Mutational analysis of a nanobody designed against a DUF433 protein

Target, a DUF433 domain-containing protein from Halobacteria: MKSITTDADVLGGDPRLAGTRIGVAHVYRRYENGEAPEEIAAGYDGISVADVHAALAYAFDNPETLREIDREARAAVDRIRDERPVDPDEIIERA

Starting nanobody (VHH): EVQLVESGGRLVRTGGSLRLSCAASGFTSDIYVMGWFRQAPGKEREVVAAIVSDAGYATHASFVKGRFTISRDNAKNTVYLQMNSLKPEDTAVYYCAALSRENLNDPSEQAYWGQGTQVTVSS

Here is the predicted structure of the unmutated complex.
Amino acid sequence: MKSITTDADVLGGDPRLAGTRIGVAHVYRRYENGEAPEEIAAGYDGISVADVHAALAYAFDNPETLREIDREARAAVDRIRDERPVDPDEIIERA
Amino acid sequence: EVQLVESGGRLVRTGGSLRLSCAASGFTSDIYVMGWFRQAPGKEREVVAAIVSDAGYATHASFVKGRFTISRDNAKNTVYLQMNSLKPEDTAVYYCAALSRENLNDPSEQAYWGQGTQVTVSS
Repeated sequence: MKSITTDADVLGGDPRLAGTRIGVAHVYRRYENGEAPEEIAAGYDGISVADVHAALAYAFDNPETLREIDREARAAVDRIRDERPVDPDEIIERA
Repeated sequence: EVQLVESGGRLVRTGGSLRLSCAASGFTSDIYVMGWFRQAPGKEREVVAAIVSDAGYATHASFVKGRFTISRDNAKNTVYLQMNSLKPEDTAVYYCAALSRENLNDPSEQAYWGQGTQVTVSS
């Protein structure tokens, strides 16, 4: 069973399954959407059902952390939406 | 260097389906969010769907009402938009955009944008 860890360089420090880029919030959302732990584990290479349960246990014990992750995600999408229209010439030069 | 390349836009009939794709390349840091935005002539840009970090954490605009689904290829920085039950009001240029974690931490930095792909839904 993989531990739950944080690293500033991976997922911005969000909790994840150690040795992976699979976030606790990612597992939790699939579970909340009705997927069984076995289905969630099957969706990732190298992830066991026990790993899924470890992520869910962390999520249930840390609800404020999960809410903060969601708030940041929503804010980022809103920020992209609210950018002013970019001149096509500006887009080309930035690419 | 950094590129987002959309593909898959075309003319389809009302009720038809399309799959758009967006391939990201040249990024040297984590891509925090990738998403689909659309803009019809004379209208403001709007969010269609976005996926945060990897493929399992996604949001969709309420106007899609389950008709569109965003997904991500876990093996690459590619996101897809599956569009079903298309309506004439879905006609727009669809843009892929991405924001890295570093961009997130600096409000003055702009997201990266693709060139857009035209989707046209005929009656």

The site centered on the target helix running through Ile69 to Arg81, where Ala73, Ala76, Val77 and Ile80 formed a nonpolar strip bordered by Glu72, Arg74 and Arg79. It also included the following loop (Glu83 to Val86), a second helix (Ala25, His26, Arg29) and the loop residues Leu11, Gly12, Asp14 and Arg21. The binder engaged it with its three complementarity-determining loops, CDR1 to CDR3, and its framework. Residues were numbered sequentially along each chain, without an antibody scheme.

Nothing was measured in a laboratory: all structures and effects were computational predictions. Each variant was made from and compared with the current lead, initially the starting nanobody.

Variant 1. R101L, in CDR3, was predicted to impair binding. Binder Arg101 had lain against target Leu11 and Gly12 and formed a hydrogen bond to the Leu11 backbone. A leucine side chain is shorter and cannot donate that bond, which may explain the loss, although the new complex was too uncertain to inspect.

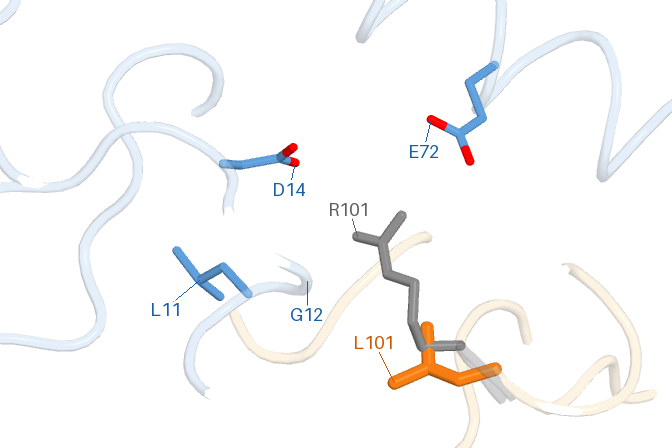
R101L beside target Leu11, Gly12 and Asp14, with the old side chain in gray, the new one in orange and target residues in blue. Each close-up shows one of several predicted models, with close polar atoms joined by dashes; the text counts only contacts that most of the models share.

Variant 2. The combination of Y32R, A50S and L99I, one mutation in each CDR, was computed to be unfavorable. Binder Tyr32 had covered target Glu72, Ala73 and Ala76, while Ala50 had met target Val77, and Leu99 target Ala76, Arg79 and Ile80. No reliable arrangement emerged for the variant. Added charge and polarity probably suited the nonpolar strip poorly, but the individual effects were not separated.

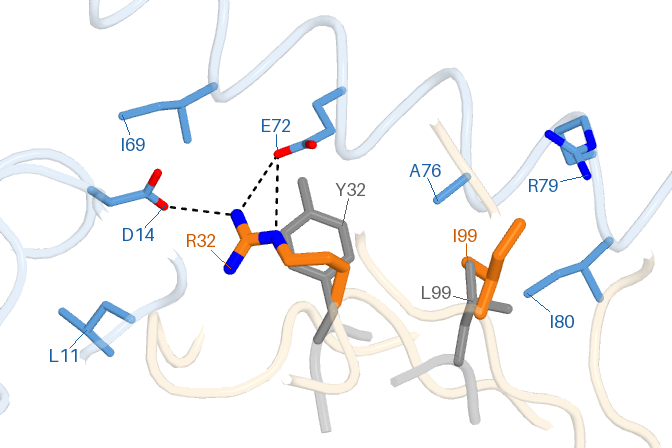
Y32R and L99I near target Glu72, Ala76, Arg79 and Ile80.

Variant 3. Y32S in CDR1, with N103S and D106S in CDR3, gave a predicted loss. Binder Asn103 and Asp106 had hydrogen-bonded to target Arg79 through their backbones, which serine could in principle still do. Removal of the Tyr32 ring was therefore a plausible cause, though a change in CDR3 shape could not be excluded, and the binder could not be placed with confidence.

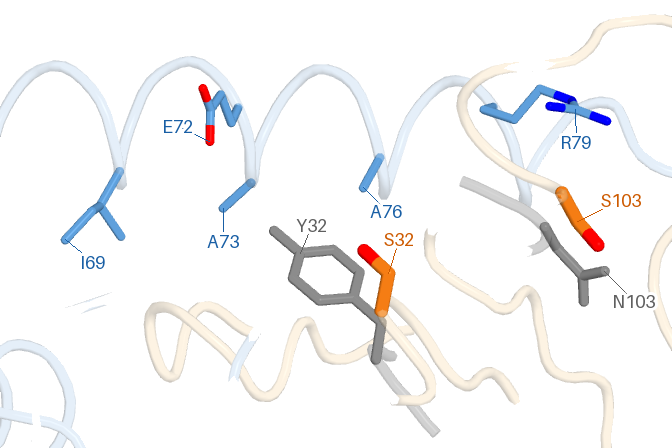
Y32S and N103S with target Glu72, Ala73, Ala76 and Arg79.

Variant 4. With D54Q, G56L and Y57E in CDR2, the nanobody was predicted to bind more weakly. Binder Asp54 and Gly56 had only grazed the target, whereas Tyr57 had rested on target Arg29 and Ala73 and hydrogen-bonded to Asp70. The new contacts were uncertain. Glutamate may have been repelled by Asp70, or replacing glycine may have strained the loop.

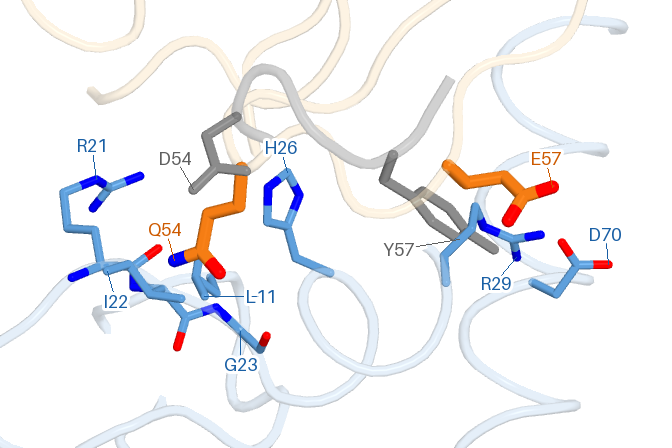
Y57E and D54Q, superimposed on the earlier design's pose, near target Arg21, His26, Arg29 and Asp70.

Variant 5. Y57H left predicted binding essentially unchanged. The smaller ring made only glancing contact with target Ala25, Arg29, Ile69 and Asp70. Binder Tyr32 also lost its packing against target Glu72 and Ala73, as did binder Leu104 against Glu72. These contacts and the tyrosine's hydrogen bond were apparently dispensable, but the mutation offered no advantage and was not kept.

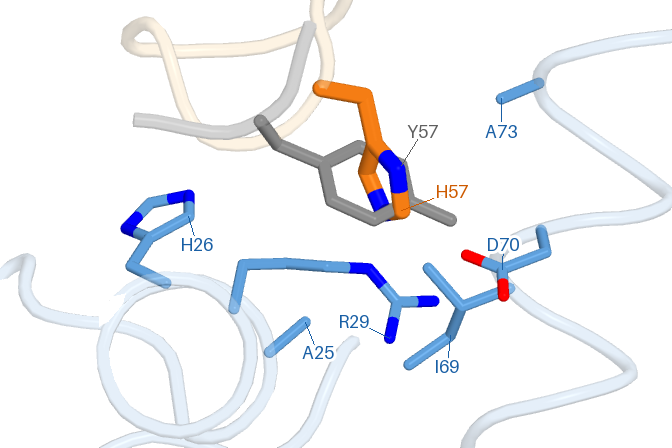
Y57H among target Ala25, Arg29, Ile69 and Asp70.

Variant 6. L104E, in CDR3, produced a large predicted loss. Binder Leu104 had leaned on target Glu72 while its backbone hydrogen-bonded to target Arg79. The variant yielded no dependable model of the complex, but a likely reason was that it exchanged nonpolar packing for a negative charge beside another carboxylate.

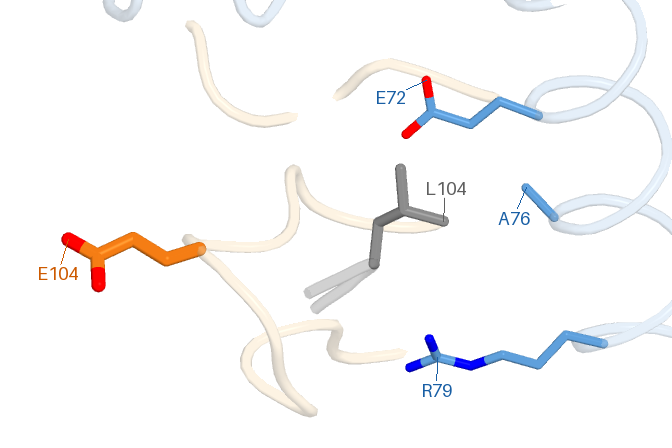
L104E, superimposed on the earlier design's pose, with target Glu72, Ala76 and Arg79.

Variant 7. D54M alone was computed to be unfavorable. Binder Asp54, in CDR2, had only brushed target Arg21 and His26, and the variant's placement was uncertain. A lost long-range attraction to Arg21 was conceivable in this lead, but such marginal contacts did not explain the result.

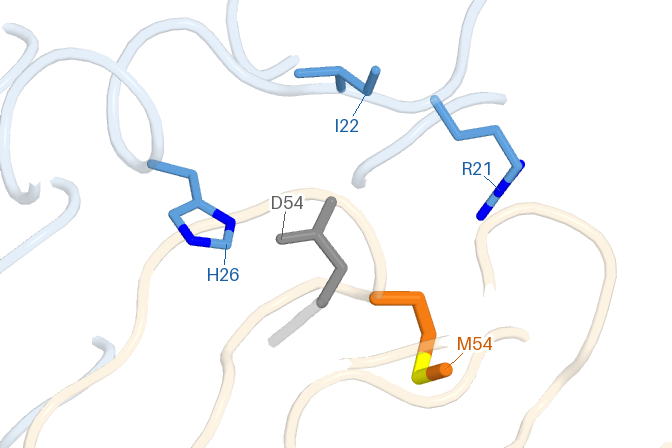
D54M near target Arg21, Ile22 and His26.

Variant 8. Together, the CDR3 mutations E109G and Q110K were predicted to improve binding. Binder Gly109 preserved the backbone hydrogen bond to target Arg79, and Lys110 lay against target Glu83 as glutamine had. Removing an acid and adding a base near Glu83 may have improved the charge match, or glycine may have relaxed the loop. Binder Tyr32 lost packing with target Glu72 and Ala73, and Tyr57 its bond to target Asp70. The variant became the current lead.

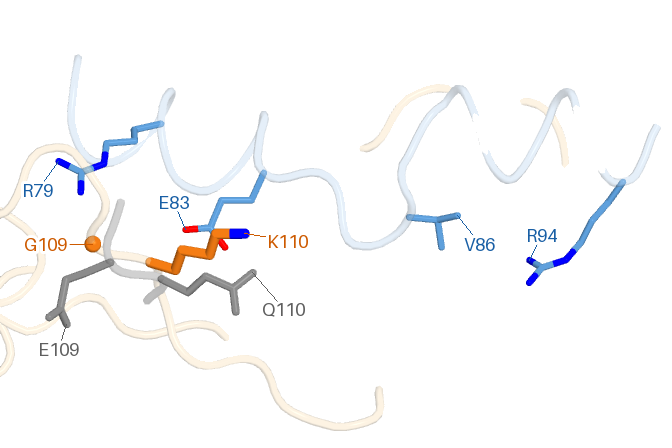
Q110K and E109G with target Arg79, Glu83 and Val86.

Variant 9. V33W, in CDR1, was predicted to impair binding severely. Binder Val33 had sat against target Ile80, in the middle of the interface. Tryptophan is also hydrophobic but far bulkier, so it probably could not fit between the binder and the helix. No trustworthy complex was obtained to confirm this.

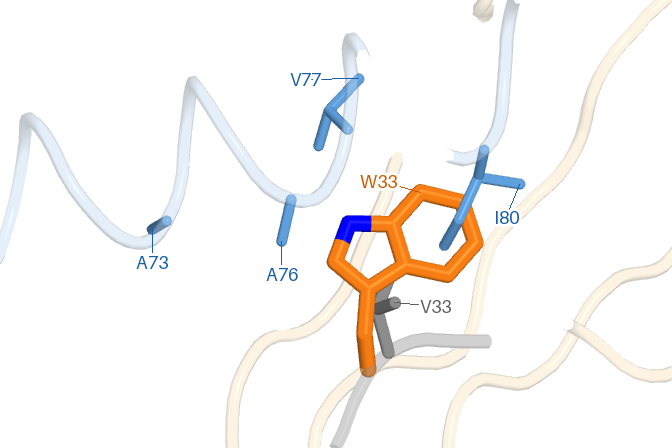
V33W facing target Ala73, Ala76, Val77 and Ile80.

Variant 10. A55V and A58E in CDR2, with S108D in CDR3, brought a predicted gain. Binder Ala55 had scarcely reached target His26, whereas Val55 packed against target Ile69. Binder Tyr32 regained packing with target Ala73, and Tyr57 added target Arg74. Positions 58 and 108 had no persistent target contact before or after, making the valine's hydrophobic contact the simplest explanation, though an unproven one. All three mutations entered the current lead.

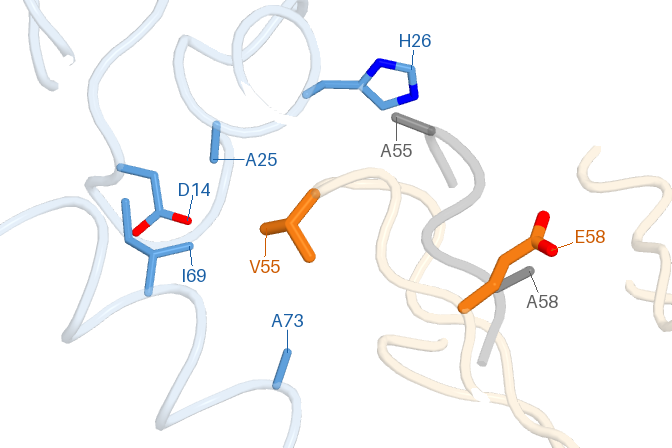
A55V and A58E near target His26, Ile69 and Ala73, with the old binder superimposed on the new pose.

Variant 11. Pairing D54M with L99W was computed to be neutral. Binder Met54 contacted target Leu11, as Asp54 did in the current lead, and Trp99 took over the contact with target Ile80. The binder shifted, gaining contacts such as Thr59 with target Val77 while losing others, including Phe37 with target Ile80 and Arg81. The contrast with variant 7 suggested that the effect of D54M depended on its surroundings. Neither mutation was retained.

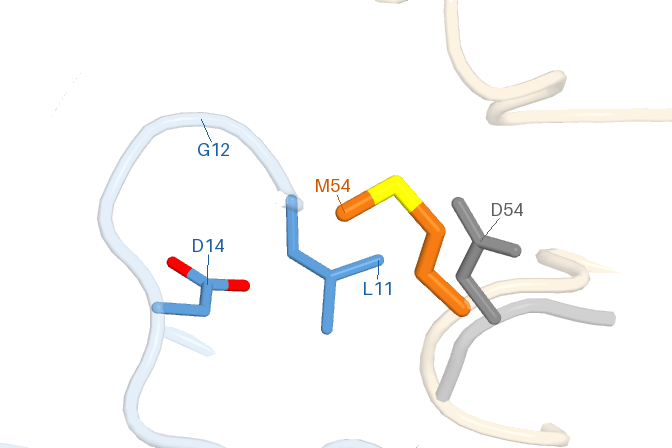
D54M beside target Leu11, Gly12 and Asp14.

Variant 12. L99E, in CDR3, made no appreciable difference to predicted binding. Packing against target Ile80 gave way to a salt bridge with target Arg79. Binder Arg101 gained bonds to the target's Leu11 backbone and Asp14, and binder Arg45 one to the Arg84 backbone. These polar interactions may have just offset the lost hydrophobic contact. The current lead kept Leu99.

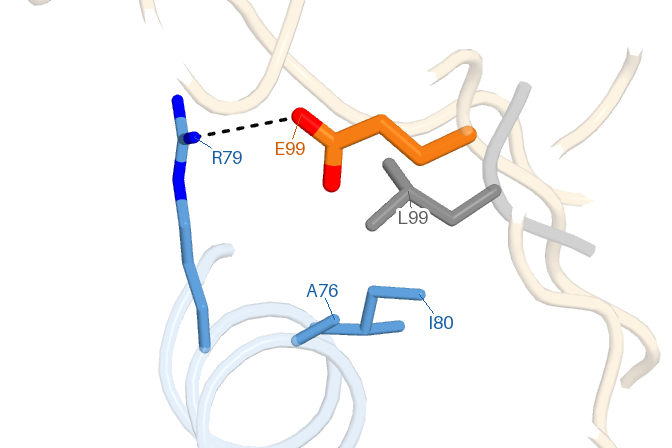
L99E with target Ala76, Arg79 and Ile80.

Variant 13. The variant carrying Y32S and D106S was predicted to bind more weakly. Binder Tyr32 had covered target Ala73 and Ala76, but Ser32 made no lasting contact, while Ser106 maintained the backbone bond to target Arg79. Binder Leu104 gained target Ala76, but contacts with target Val77 and Glu83 were lost elsewhere. As in variant 3, the missing ring was the likelier cause, although it was not tested alone.

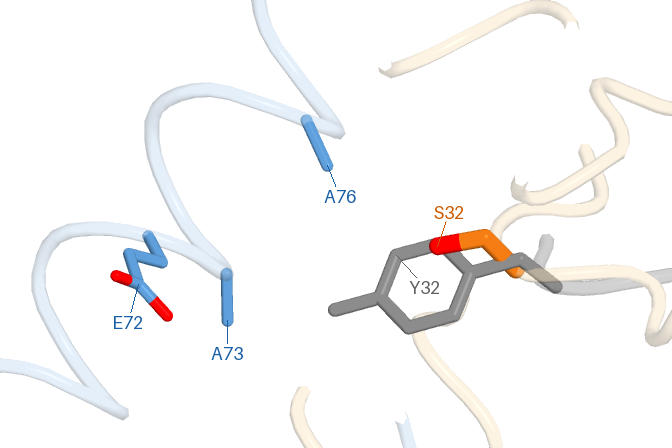
Y32S opposite target Glu72, Ala73 and Ala76.

Variant 14. E102R, in CDR3, was computed to be favorable. Neither residue contacted the target consistently, so the effect was presumably indirect, through loop shape or attraction to a target that is acidic overall. Binder Val33 gained packing with target Ala76 and Val77, and Val55 with target Ala73. Binder Asp30, Arg45 and Val47 lost contacts with target Arg21, Glu83 and Val77, respectively. This variant became the current lead.

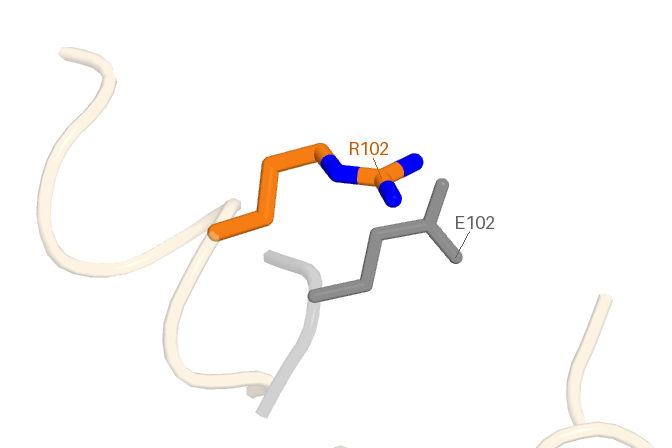
E102R, with no target residue near enough to be drawn.

Variant 15. M34W in CDR1 and V52M in CDR2 together caused a large predicted loss. Binder Met34 had lain at the fringe of target Ile80, and Val52 had fitted against target Ala73. The variant had no well-defined binding position. Residue 34 usually points into the nanobody core, so tryptophan may have distorted the fold, while methionine at 52 may have crowded the helix.

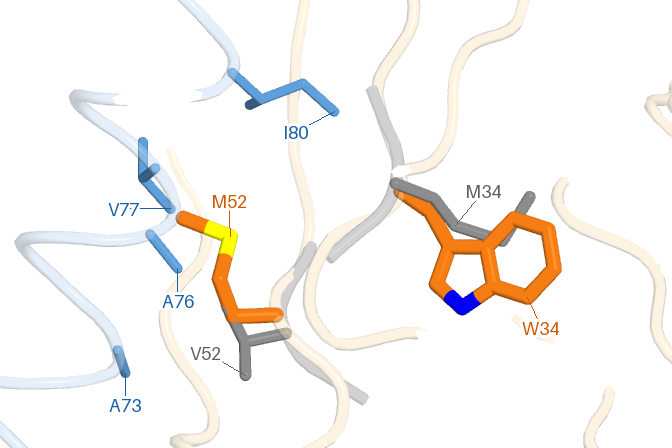
V52M and M34W, superimposed on the earlier design's pose, with target Ala73, Ala76, Val77 and Ile80.

Variant 16. Y32A and G35I in CDR1, combined with T59R in CDR2, were computed to be strongly unfavorable. Binder Tyr32 had covered target Ala73 and Ala76, Gly35 had skimmed target Ile80, and Thr59 had met target Val77. The new interface could not be modelled reliably. Losing the ring, adding bulk at 35 and placing a charge by Val77 could each have contributed.

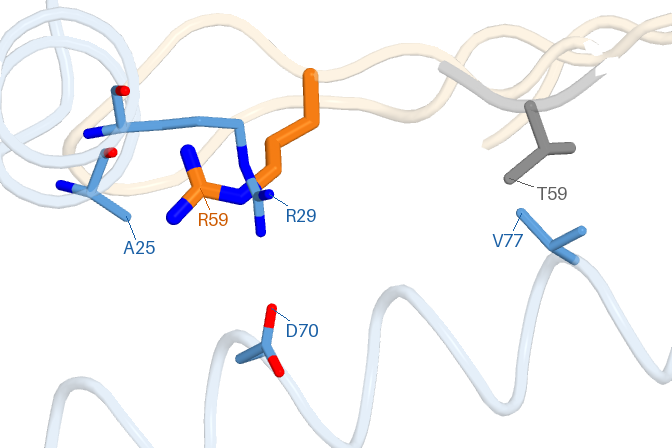
T59R, superimposed on the earlier design's pose, near target Arg29, Asp70 and Val77.

The best design was variant 14, which carried A55V, A58E, E102R, S108D, E109G and Q110K. It was predicted to bind far more tightly than the starting nanobody, and its interface was modelled with confidence.

Final sequence: EVQLVESGGRLVRTGGSLRLSCAASGFTSDIYVMGWFRQAPGKEREVVAAIVSDVGYETHASFVKGRFTISRDNAKNTVYLQMNSLKPEDTAVYYCAALSRRNLNDPDGKAYWGQGTQVTVSS

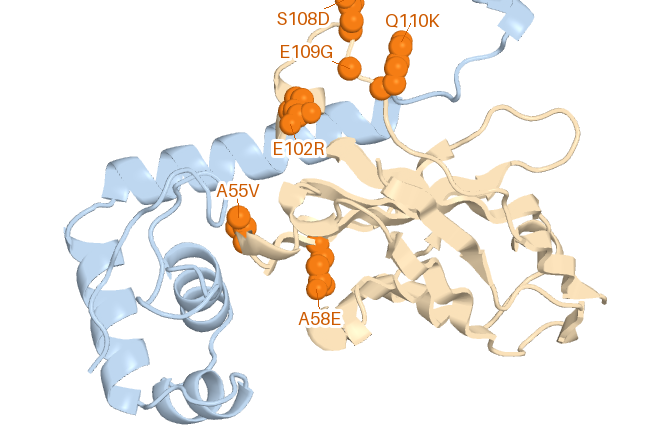
The final complex, with the target in pale blue, the binder in pale orange and side chains that differ from the start as orange spheres.

Overall, the predictions favored a close-fitting, largely nonpolar surface over target Ala73, Ala76, Val77 and Ile80. The binder supplied it with compact side chains at Val33, Ala50, Val52 and Thr59, rings at Tyr32, Phe37 and Tyr57, and leucines at 99 and 104, while Val55 extended it to target Ile69. Positions 57 and 99 allowed some latitude, the first accepting histidine and the second glutamate or, alongside D54M, tryptophan.

At the rim, the favored design used binder Arg101 to reach the target's Leu11 backbone and Asp14, and Trp113 to cover target Glu83 to Pro85. Binder backbone groups at 55, 109 and 111 bonded to target Arg29, Arg79 and Glu83, respectively. Two predicted gains made CDR3 more positive, but another included two new acidic residues, so net charge was no simple guide. The predictions argued against a bulky residue at binder position 33, an acid at 104 and leucine at 101. Less directly, from combined mutations only, they also argued against removing Tyr32 or enlarging residues 34, 35, 52 and 59.